Designing a minibinder against UPF0102 protein Ppro_1186

The target is the bacterial UPF0102 protein Ppro_1186: MKRPGDGRQESPSSTARPDNRNTGSRGEEIATSFLGQQGYRILERNFRCKGGELDIVARAPGERSLVFVEVKTRRDRSYGPPQLAVTPFKQRQISKAALTWLSRNHLHDSQARFDVIAILLEDGGRHSIEHIVNAFELAY

The starting design is a helical minibinder of 66 residues: MEYTERQRRYLGWLRGLFALFPNDEEIKEILRPFLGPDYEATFDRARREARDREDAVRRLLAAAER

In silico complex, binder last:
Amino acid sequence: MKRPGDGRQESPSSTARPDNRNTGSRGEEIATSFLGQQGYRILERNFRCKGGELDIVARAPGERSLVFVEVKTRRDRSYGPPQLAVTPFKQRQISKAALTWLSRNHLHDSQARFDVIAILLEDGGRHSIEHIVNAFELAY
Amino acid sequence: MEYTERQRRYLGWLRGLFALFPNDEEIKEILRPFLGPDYEATFDRARREARDREDAVRRLLAAAER
């Protein structure tokens, strides 16, 4: 049974919030809820440092691995599936932020990986999710 | 010569710092909690004595484990 770490046992309710219909913010809420349902423990959201930022930092279920998650959100009207590739520039930004976060939290010797969650927002308030594990490696 | 799993991850993190940050000042500030109160001198010594980046990384690991 693979439901550990979900802080809520309910089906995701409508993601409508009184103060926000921003595509990116909704995508991050969907990704966070999805990860929780999959047993991930959310450690940080929207971390920023000089030269970088992280959308979600989580710990994988049953593992000690840290997971840095980039959320890519697109509207239903976009042709084709959401772009899953993270540009080299963005990979560097994410990597810099990840290294900084690890230092700040004294987790520099922890196992870590980089994932992408692609969210397609559809008409009628529906969405689809694709979770790409190990989407890219830390450059060096 | 032989590194533990934890040490290998630490080395990878250090390699990432040198690869992704453009100057030593940013790297020093990130390493401050790990190198102690004399972190600037410790870092500068490791860089100065190292033959190459990999050697600097190994020297910094050794310094951090003191």
């Amino acid at each position: 049974m693979k439901r550990p770490g979900d802080g809520r046992q309910e089906s995701p309710s409508s993601t409508a919030r009184p103060d926000n219909r921003n595509t990116g913010s909704r995508g991050e809420e969907i990704a966070t809820s999805f990860l929780g349902q999959q047993g991930y423990r959310i450690l940080e959201r929207n971390f920023r440092c000089k030269g970088g930022e992280l959308d979600i930092v989580a710990r994988a279920p049953g593992e000690r691995s840290l997971v840095f998650v980039e959320v890519k959100t697109r509207r239903d009207r976009s042709y084709g599936p959401p772009q899953l590739a993270v540009t080299p520039f963005k990979q560097r930004q994410i990597s810099k932020a990840a290294l900084t976060w690890l230092s700040r939290n004294h987790l520099h010797d922890s196992q870590a990986r980089f994932d992408v969650i692609a969210i397609l927002l559809e008409d009628g308030g529906r969405h689809s999710i694709e979770h790409i594990v190990n989407a890219f490696e830390l450059a060096y | 010569m032989e590194y533990t799993e934890r040490q290998r991850r630490y080395l990878g993190w250090l390699r990432g710092l040198f690869a992704l940050f453009p100057n030593d000042e940013e790297i020093k500030e990130i390493l401050r909690p790990f190198l102690g109160p004399d972190y600037e001198a410790t870092f500068d010594r490791a860089r100065r004595e190292a033959r190459d980046r990999e050697d600097a990384v190994r020297r910094l690991l050794a310094a951090a484990e003191r």

The site centres on a target helix bearing Arg92, Ser95, Lys96, Leu99, Leu102 and Ser103, and the following loop from His108 to Gln111. Target Lys50 and the tail ending in Tyr140 also take part. The starting binder meets this surface with its first two helices.

All structures and binding changes described here come from computation, not measurement. Each round makes substitutions in the baseline, meaning the best binder so far.

1. The substitutions are W13Y, L17M and F34Y. Binder Trp13 lies against target Leu99, Leu102, Ser103 and His108 and hydrogen-bonds to the Leu99 backbone. Binder Leu17 touches target Leu99, and binder Phe34 touches target Ser103 and His108. Computed binding is about level, and the baseline stays. The new Tyr13 keeps the backbone bond but loses Ser103, Met17 keeps its contact, and Tyr34 adds a hydrogen bond to His108. Binder Glu26 loses its salt bridge to target Lys50, so gains and losses may cancel.

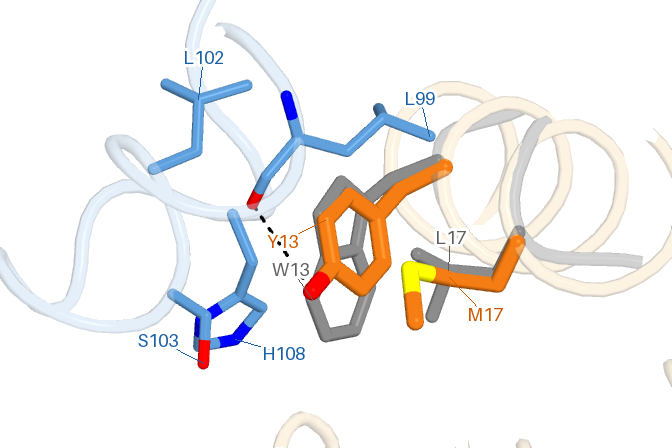
W13Y and L17M near target Leu99, Leu102, Ser103 and His108, with old side chains gray, new ones orange and target residues blue. Here and below, any dashes link polar atoms that lie close in one sampled model; a bond that most other predictions lack is treated as absent in the text.

2. W13L shrinks the tryptophan over target Leu99, while F21Y adds a hydroxyl to a binder loop residue touching target Lys96. Computed binding goes down, and neither is kept. The variant cannot be placed reliably. Leucine lacks tryptophan's broad ring and side-chain hydrogen-bond donor, which may account for the loss.

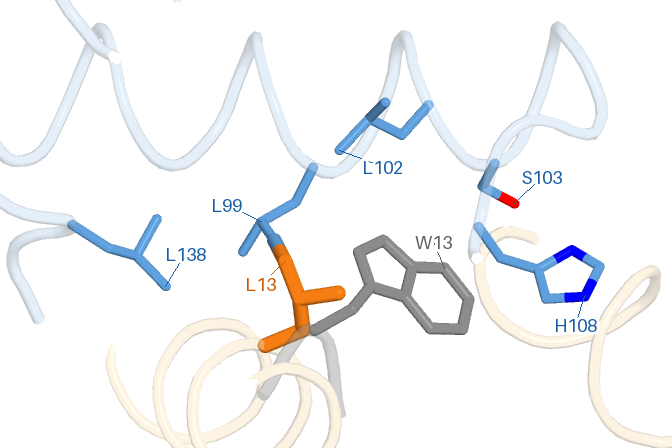
W13L beside target Leu99, Leu102, Ser103 and His108.

3. G12V and R15Y alter the binder's first helix, where Gly12 grazes target Leu138 and Arg15 has no lasting target contact. Computed binding goes up, and this becomes the baseline. The new Val12 still only brushes Leu138, and Tyr15 finds no regular partner, so the contacts do not explain the gain.

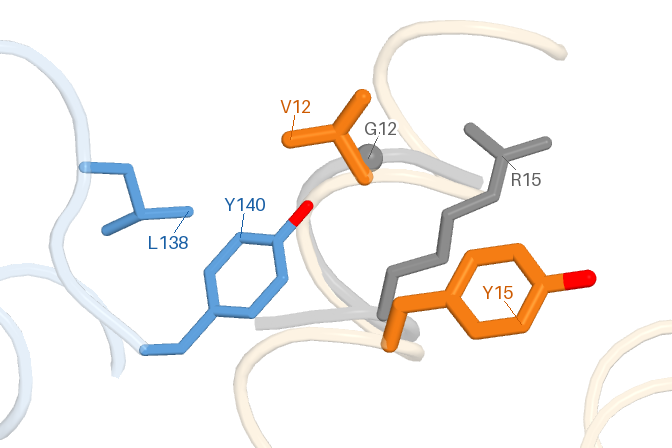
G12V and R15Y with target Leu138 and Tyr140.

4. This round combines E5Q, A19G and L20A. In the binder, Glu5 has no consistent target partner, Ala19 touches target Tyr140, and Leu20 sits among target Arg92, Ser95, Lys96 and Tyr140. By the model, the variant is far less likely to bind, and it is dropped. No dependable complex emerges. Both interface substitutions remove nonpolar surface, and glycine may also loosen the helix.

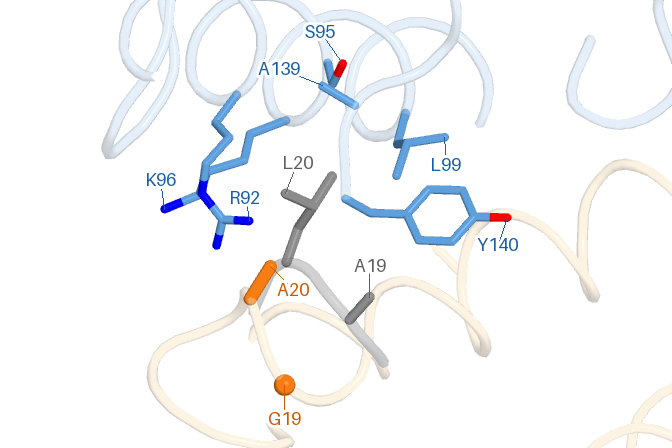
L20A and A19G overlaid on the earlier pose, near target Arg92, Ser95, Lys96 and Tyr140.

5. Next come Y10I, V12G and K28E. Binder Tyr10 rests against target His108 and Asp109, binder Val12 skims target Leu138, and binder Lys28 makes no persistent contact. Computed binding rises sharply, and all three are carried forward. The new Ile10 keeps the same partners, and binder Ala64 gains a backbone hydrogen bond to target His108. A compact side chain at position 10 may let the binder settle better, though the substitutions are not tested separately.

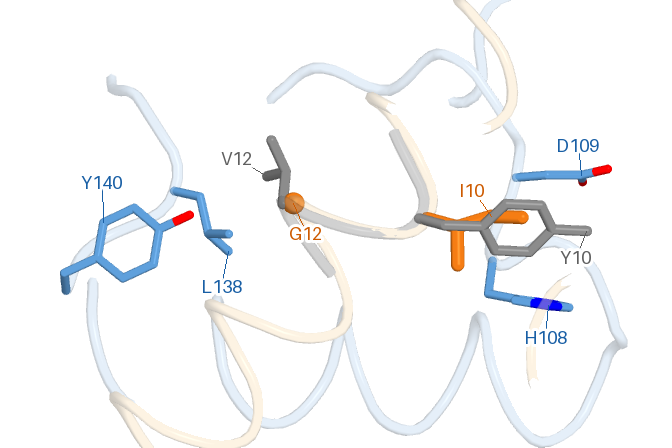
Y10I and V12G with target His108, Asp109, Leu138 and Tyr140.

6. I10E and G16K introduce charges where binder Ile10 meets target His108 and Asp109, and where binder Gly16 lightly touches target Leu99, Leu138 and Tyr140. A large fall in computed binding leaves the baseline unchanged. The binder's placement is uncertain. Glutamate may be repelled by Asp109, and lysine may not fit where glycine sits.

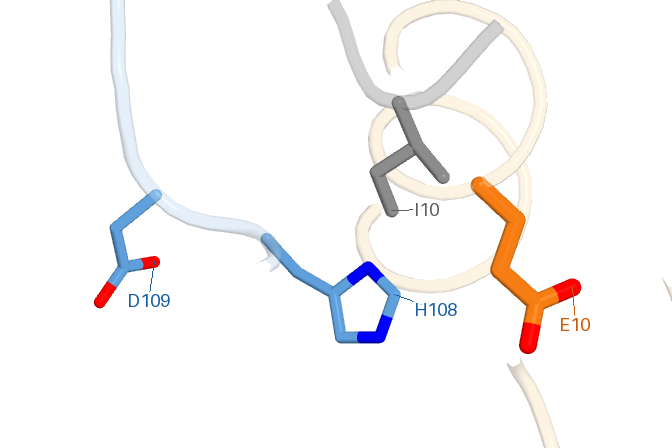
I10E beside target His108 and Asp109.

7. Y15R restores arginine at a position just within reach of target Tyr140, and F34Y modifies a ring lying against target Ser103, His106 and His108. The model rates this design more likely to bind, making it the baseline. Binder Tyr34 loses His106 but hydrogen-bonds to His108 and the Ser103 backbone, while binder Arg15 has no stable contact. The new bonds may help, although F34Y brings no net gain in the combination of round 1.

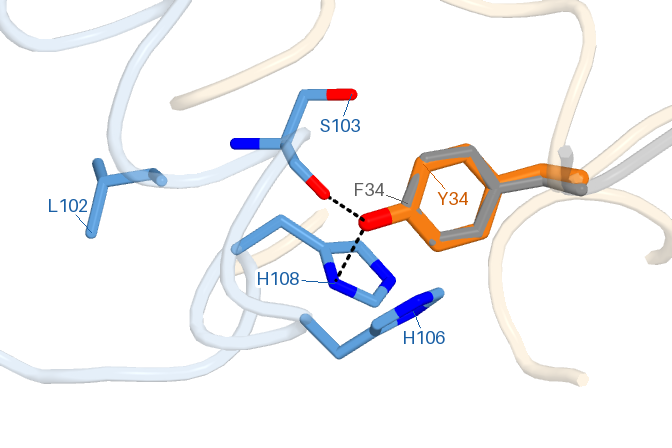
F34Y among target Leu102, Ser103, His106 and His108.

8. I10Y and Y34F restore two starting residues. Binder Ile10 touches target His108 and Asp109, and binder Tyr34 bonds to target Ser103 and His108. Computed binding drops steeply, so the baseline holds. No reliable arrangement is predicted. This variant is simply the starting design plus K28E, which suggests that K28E alone does not account for the progress so far.

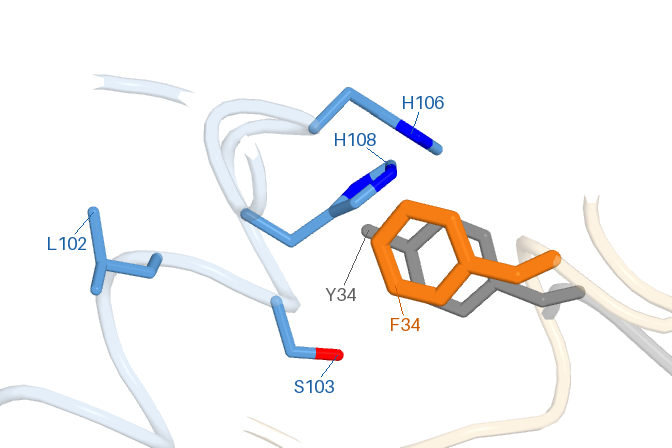
Y34F among target Leu102, Ser103, His106 and His108.

9. G12P, L20G and I30K come together. Binder Gly12 brushes target Leu138, binder Leu20 contacts target Arg92, Ser95, Lys96 and Ala139, and the backbone of binder Ile30 bonds to target Ser103. Binding becomes much less likely by the model, and none is retained. There is no trustworthy complex to inspect. Proline and glycine both tend to destabilize helices, and losing the leucine side chain probably adds to the cost.

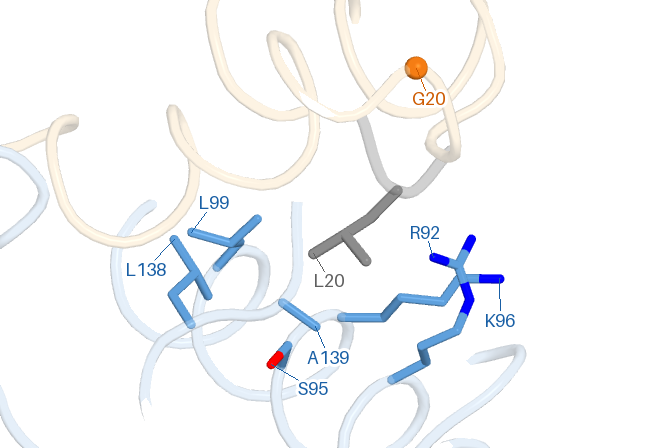
L20G overlaid on the earlier pose, near target Arg92, Ser95, Lys96 and Ala139.

10. G16A and L20F enlarge two binder residues: Gly16, close to target Leu99 and the target's tail, and Leu20, against target Arg92, Ser95, Lys96 and Ala139. Computed binding goes far down, and the pair is discarded. The new contacts are uncertain, but crowding at either position is a plausible cause.

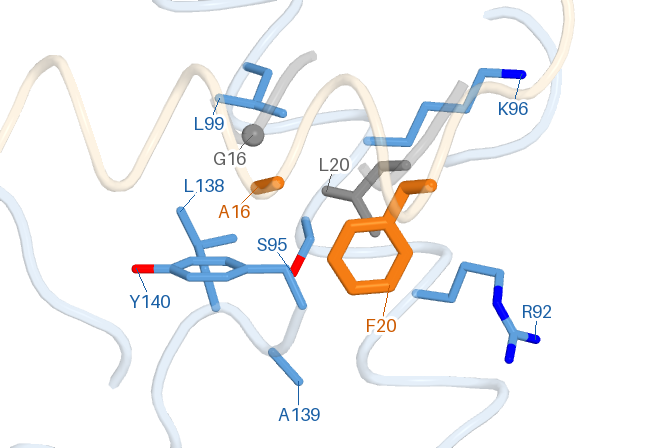
L20F and G16A with target Arg92, Ser95, Lys96, Leu99 and Ala139.

11. W13Y is paired with A64K. Binder Trp13 spans target Leu99, Leu102, Ser103 and His108, while Ala64, in the binder's fourth helix, bonds through its backbone to target His108. The result is a large decrease in computed binding, and the baseline stands. Binder Tyr13 loses Leu102 and bonds to Ser103 instead of Leu99. Binder Lys64 holds no contact, and binder Tyr34 loses its hydrogen bonds. Since W13Y is tolerated in round 1, A64K or the changed surroundings may matter here.

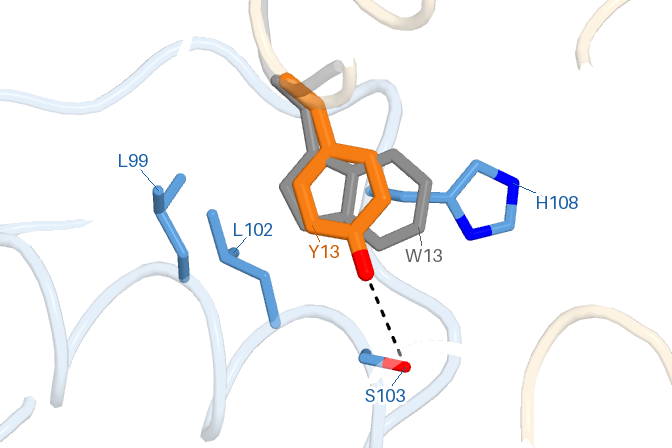
W13Y beside target Leu99, Leu102, Ser103 and His108.

12. I10E and A19W replace the isoleucine beside target His108 and Asp109 and the alanine against target Tyr140. The model finds the variant far less likely to bind, and it is set aside. Its position on the target is unresolved. As in round 6, an acid near Asp109 may be unfavorable, and the bulky tryptophan could also clash.

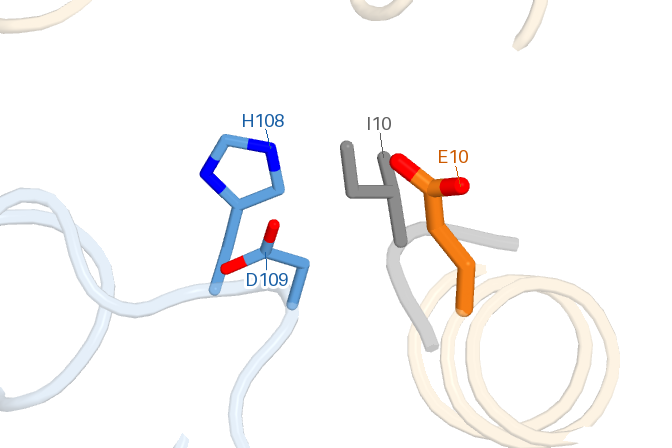
I10E with target His108 and Asp109.

13. The substitutions are Y3L and Y34V. Binder Tyr3 has no sustained target contact, whereas binder Tyr34 hydrogen-bonds to target Ser103 and His108. Computed binding increases, and both enter the baseline. Binder Val34 touches the same partners without those bonds, and binder Pro33 now meets target Ser103 and Arg104. The smaller side chain may let the second helix approach more closely, though Y3L could contribute.

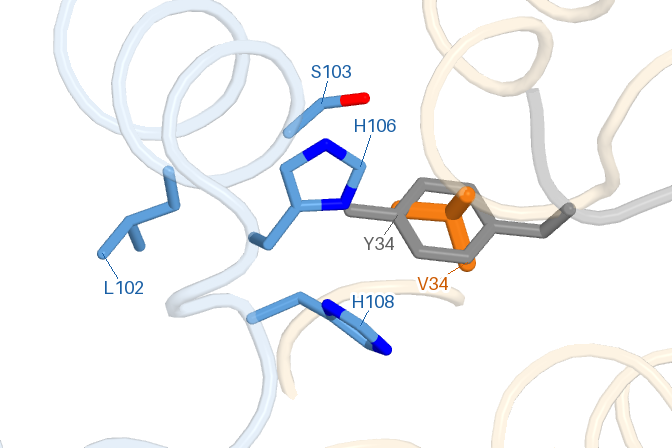
Y34V among target Leu102, Ser103, His106 and His108.

14. G16L and L20E change the glycine that skims target Leu99, Leu138 and Tyr140 and the leucine lodged against target Arg92, Ser95, Lys96 and Tyr140. Computed binding falls heavily, and the baseline remains. No clear binding mode is found. Despite the nearby positive charges, position 20 may need nonpolar contact, or leucine may overfill position 16.

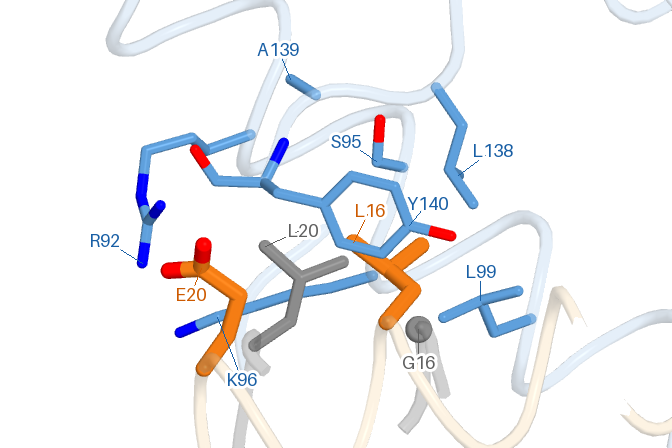
L20E and G16L overlaid on the earlier pose, near target Arg92, Lys96, Leu99 and Tyr140.

15. W13I removes the ring that lies over target Leu99 and Leu102, and V34F replaces the valine touching target Ser103 and His108. This design is much less likely to bind by the model and is not kept. Its contacts cannot be assigned. Isoleucine probably covers the tryptophan's patch poorly, and phenylalanine may undo the closer approach proposed in round 13.

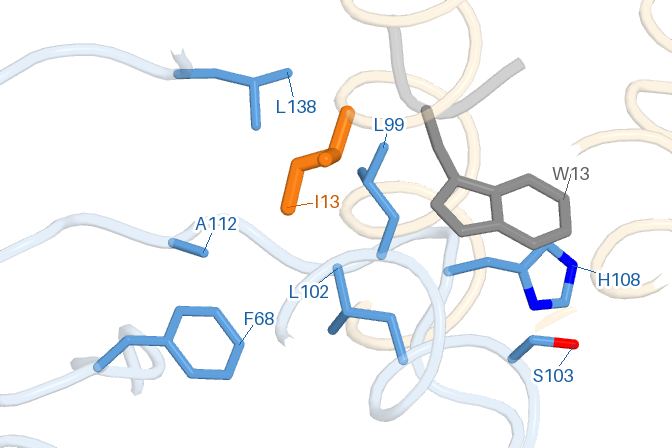
W13I overlaid on the earlier pose, near target Leu99, Leu102, Ser103 and His108.

16. R15A and L31E affect binder residues with only glancing contacts, Arg15 with target Tyr140 and Leu31 with target Ser103. Computed binding goes down sharply, leaving the baseline in place. The predicted complex is unreliable, and such light contacts do not explain the loss. Leu31 may help hold the binder's own helices together, a role ill suited to glutamate.

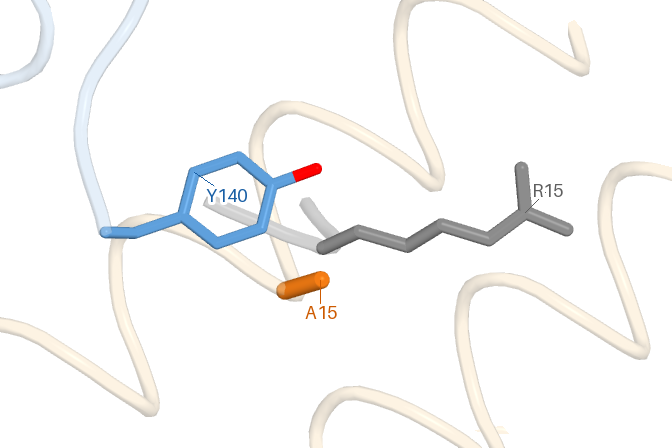
R15A beside target Tyr140.

17. R6T accompanies W13L. Binder Arg6 forms a salt bridge with target Asp109, and binder Trp13 bonds to the backbone of target Leu99. By the model, binding is far less likely, so neither is adopted. The variant has no well-defined placement. Neither new side chain can reproduce the old interaction, and the two losses may add up.

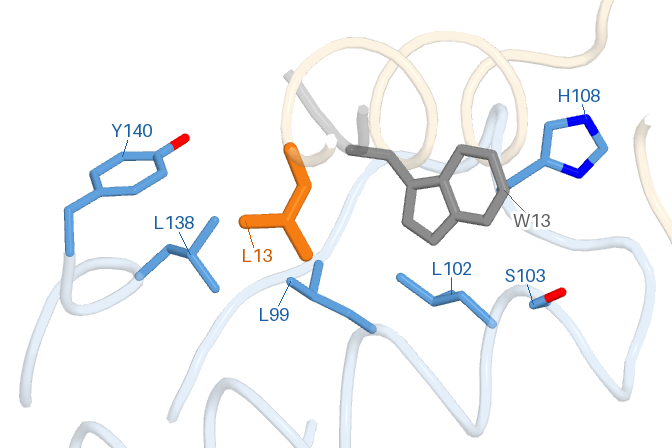
W13L overlaid on the earlier pose, near target Leu99, Leu102, Ser103 and His108.

18. I10V trims the side chain against target His108 and Asp109, and L20I moves the branch point of the one against target Arg92, Ser95, Lys96 and Tyr140. Computed binding goes down, and the baseline is retained. Binder Val10 keeps its partners, while binder Ile20 loses target Arg92 and gains target Leu138 and Ala139. This shift toward the tail suggests that shape matters as well as nonpolar character, although the shorter valine may share the cost.

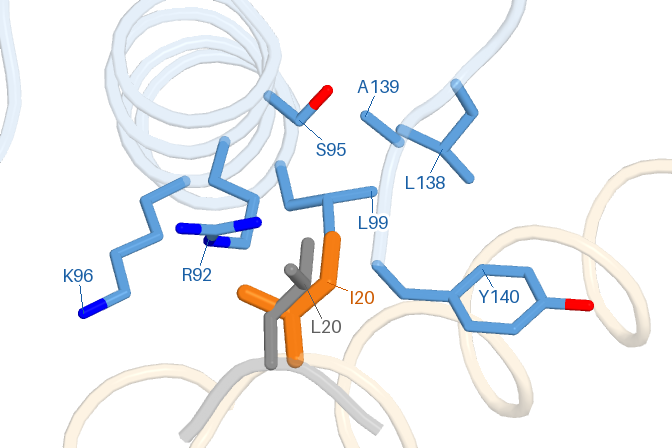
L20I with target Arg92, Ser95, Lys96, Leu138, Ala139 and Tyr140.

The best design comes from round 13. It differs from the start by Y3L, Y10I, K28E and F34V, and has much higher computed binding and a confidently predicted interface.

Its sequence is: MELTERQRRILGWLRGLFALFPNDEEIEEILRPVLGPDYEATFDRARREARDREDAVRRLLAAAER

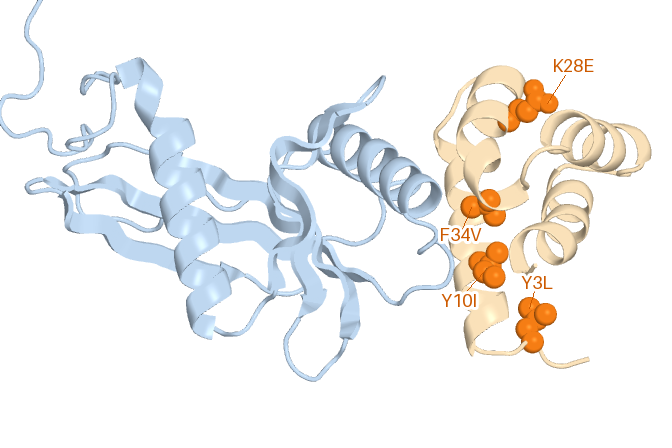
The whole final complex, with the target pale blue, the binder pale orange and side chains that differ from the start as orange spheres.

The predictions favor a binder that lays Trp13 across target Leu99, Leu102, Ser103 and His108, with a hydrogen bond to the Leu99 backbone, and sets Leu20 against target Arg92, Ser95, Lys96 and Tyr140. They also favor compact nonpolar side chains near target His108: isoleucine at binder position 10 and valine at 34, where tyrosine is also workable. Because substitutions always come in groups, these preferences are inferences.

Around this core, the favored design pairs binder Arg6 with target Asp109 and binder Glu26 with target Lys50. The backbones of binder Ile30 and Ala64 bond to target Ser103 and His108, respectively. The predictions argue against an acid at binder position 10 or 31, an aliphatic residue at 13, anything larger than glycine at 16, a change of size, shape or charge at 20, and new helix-breaking residues in the first helix.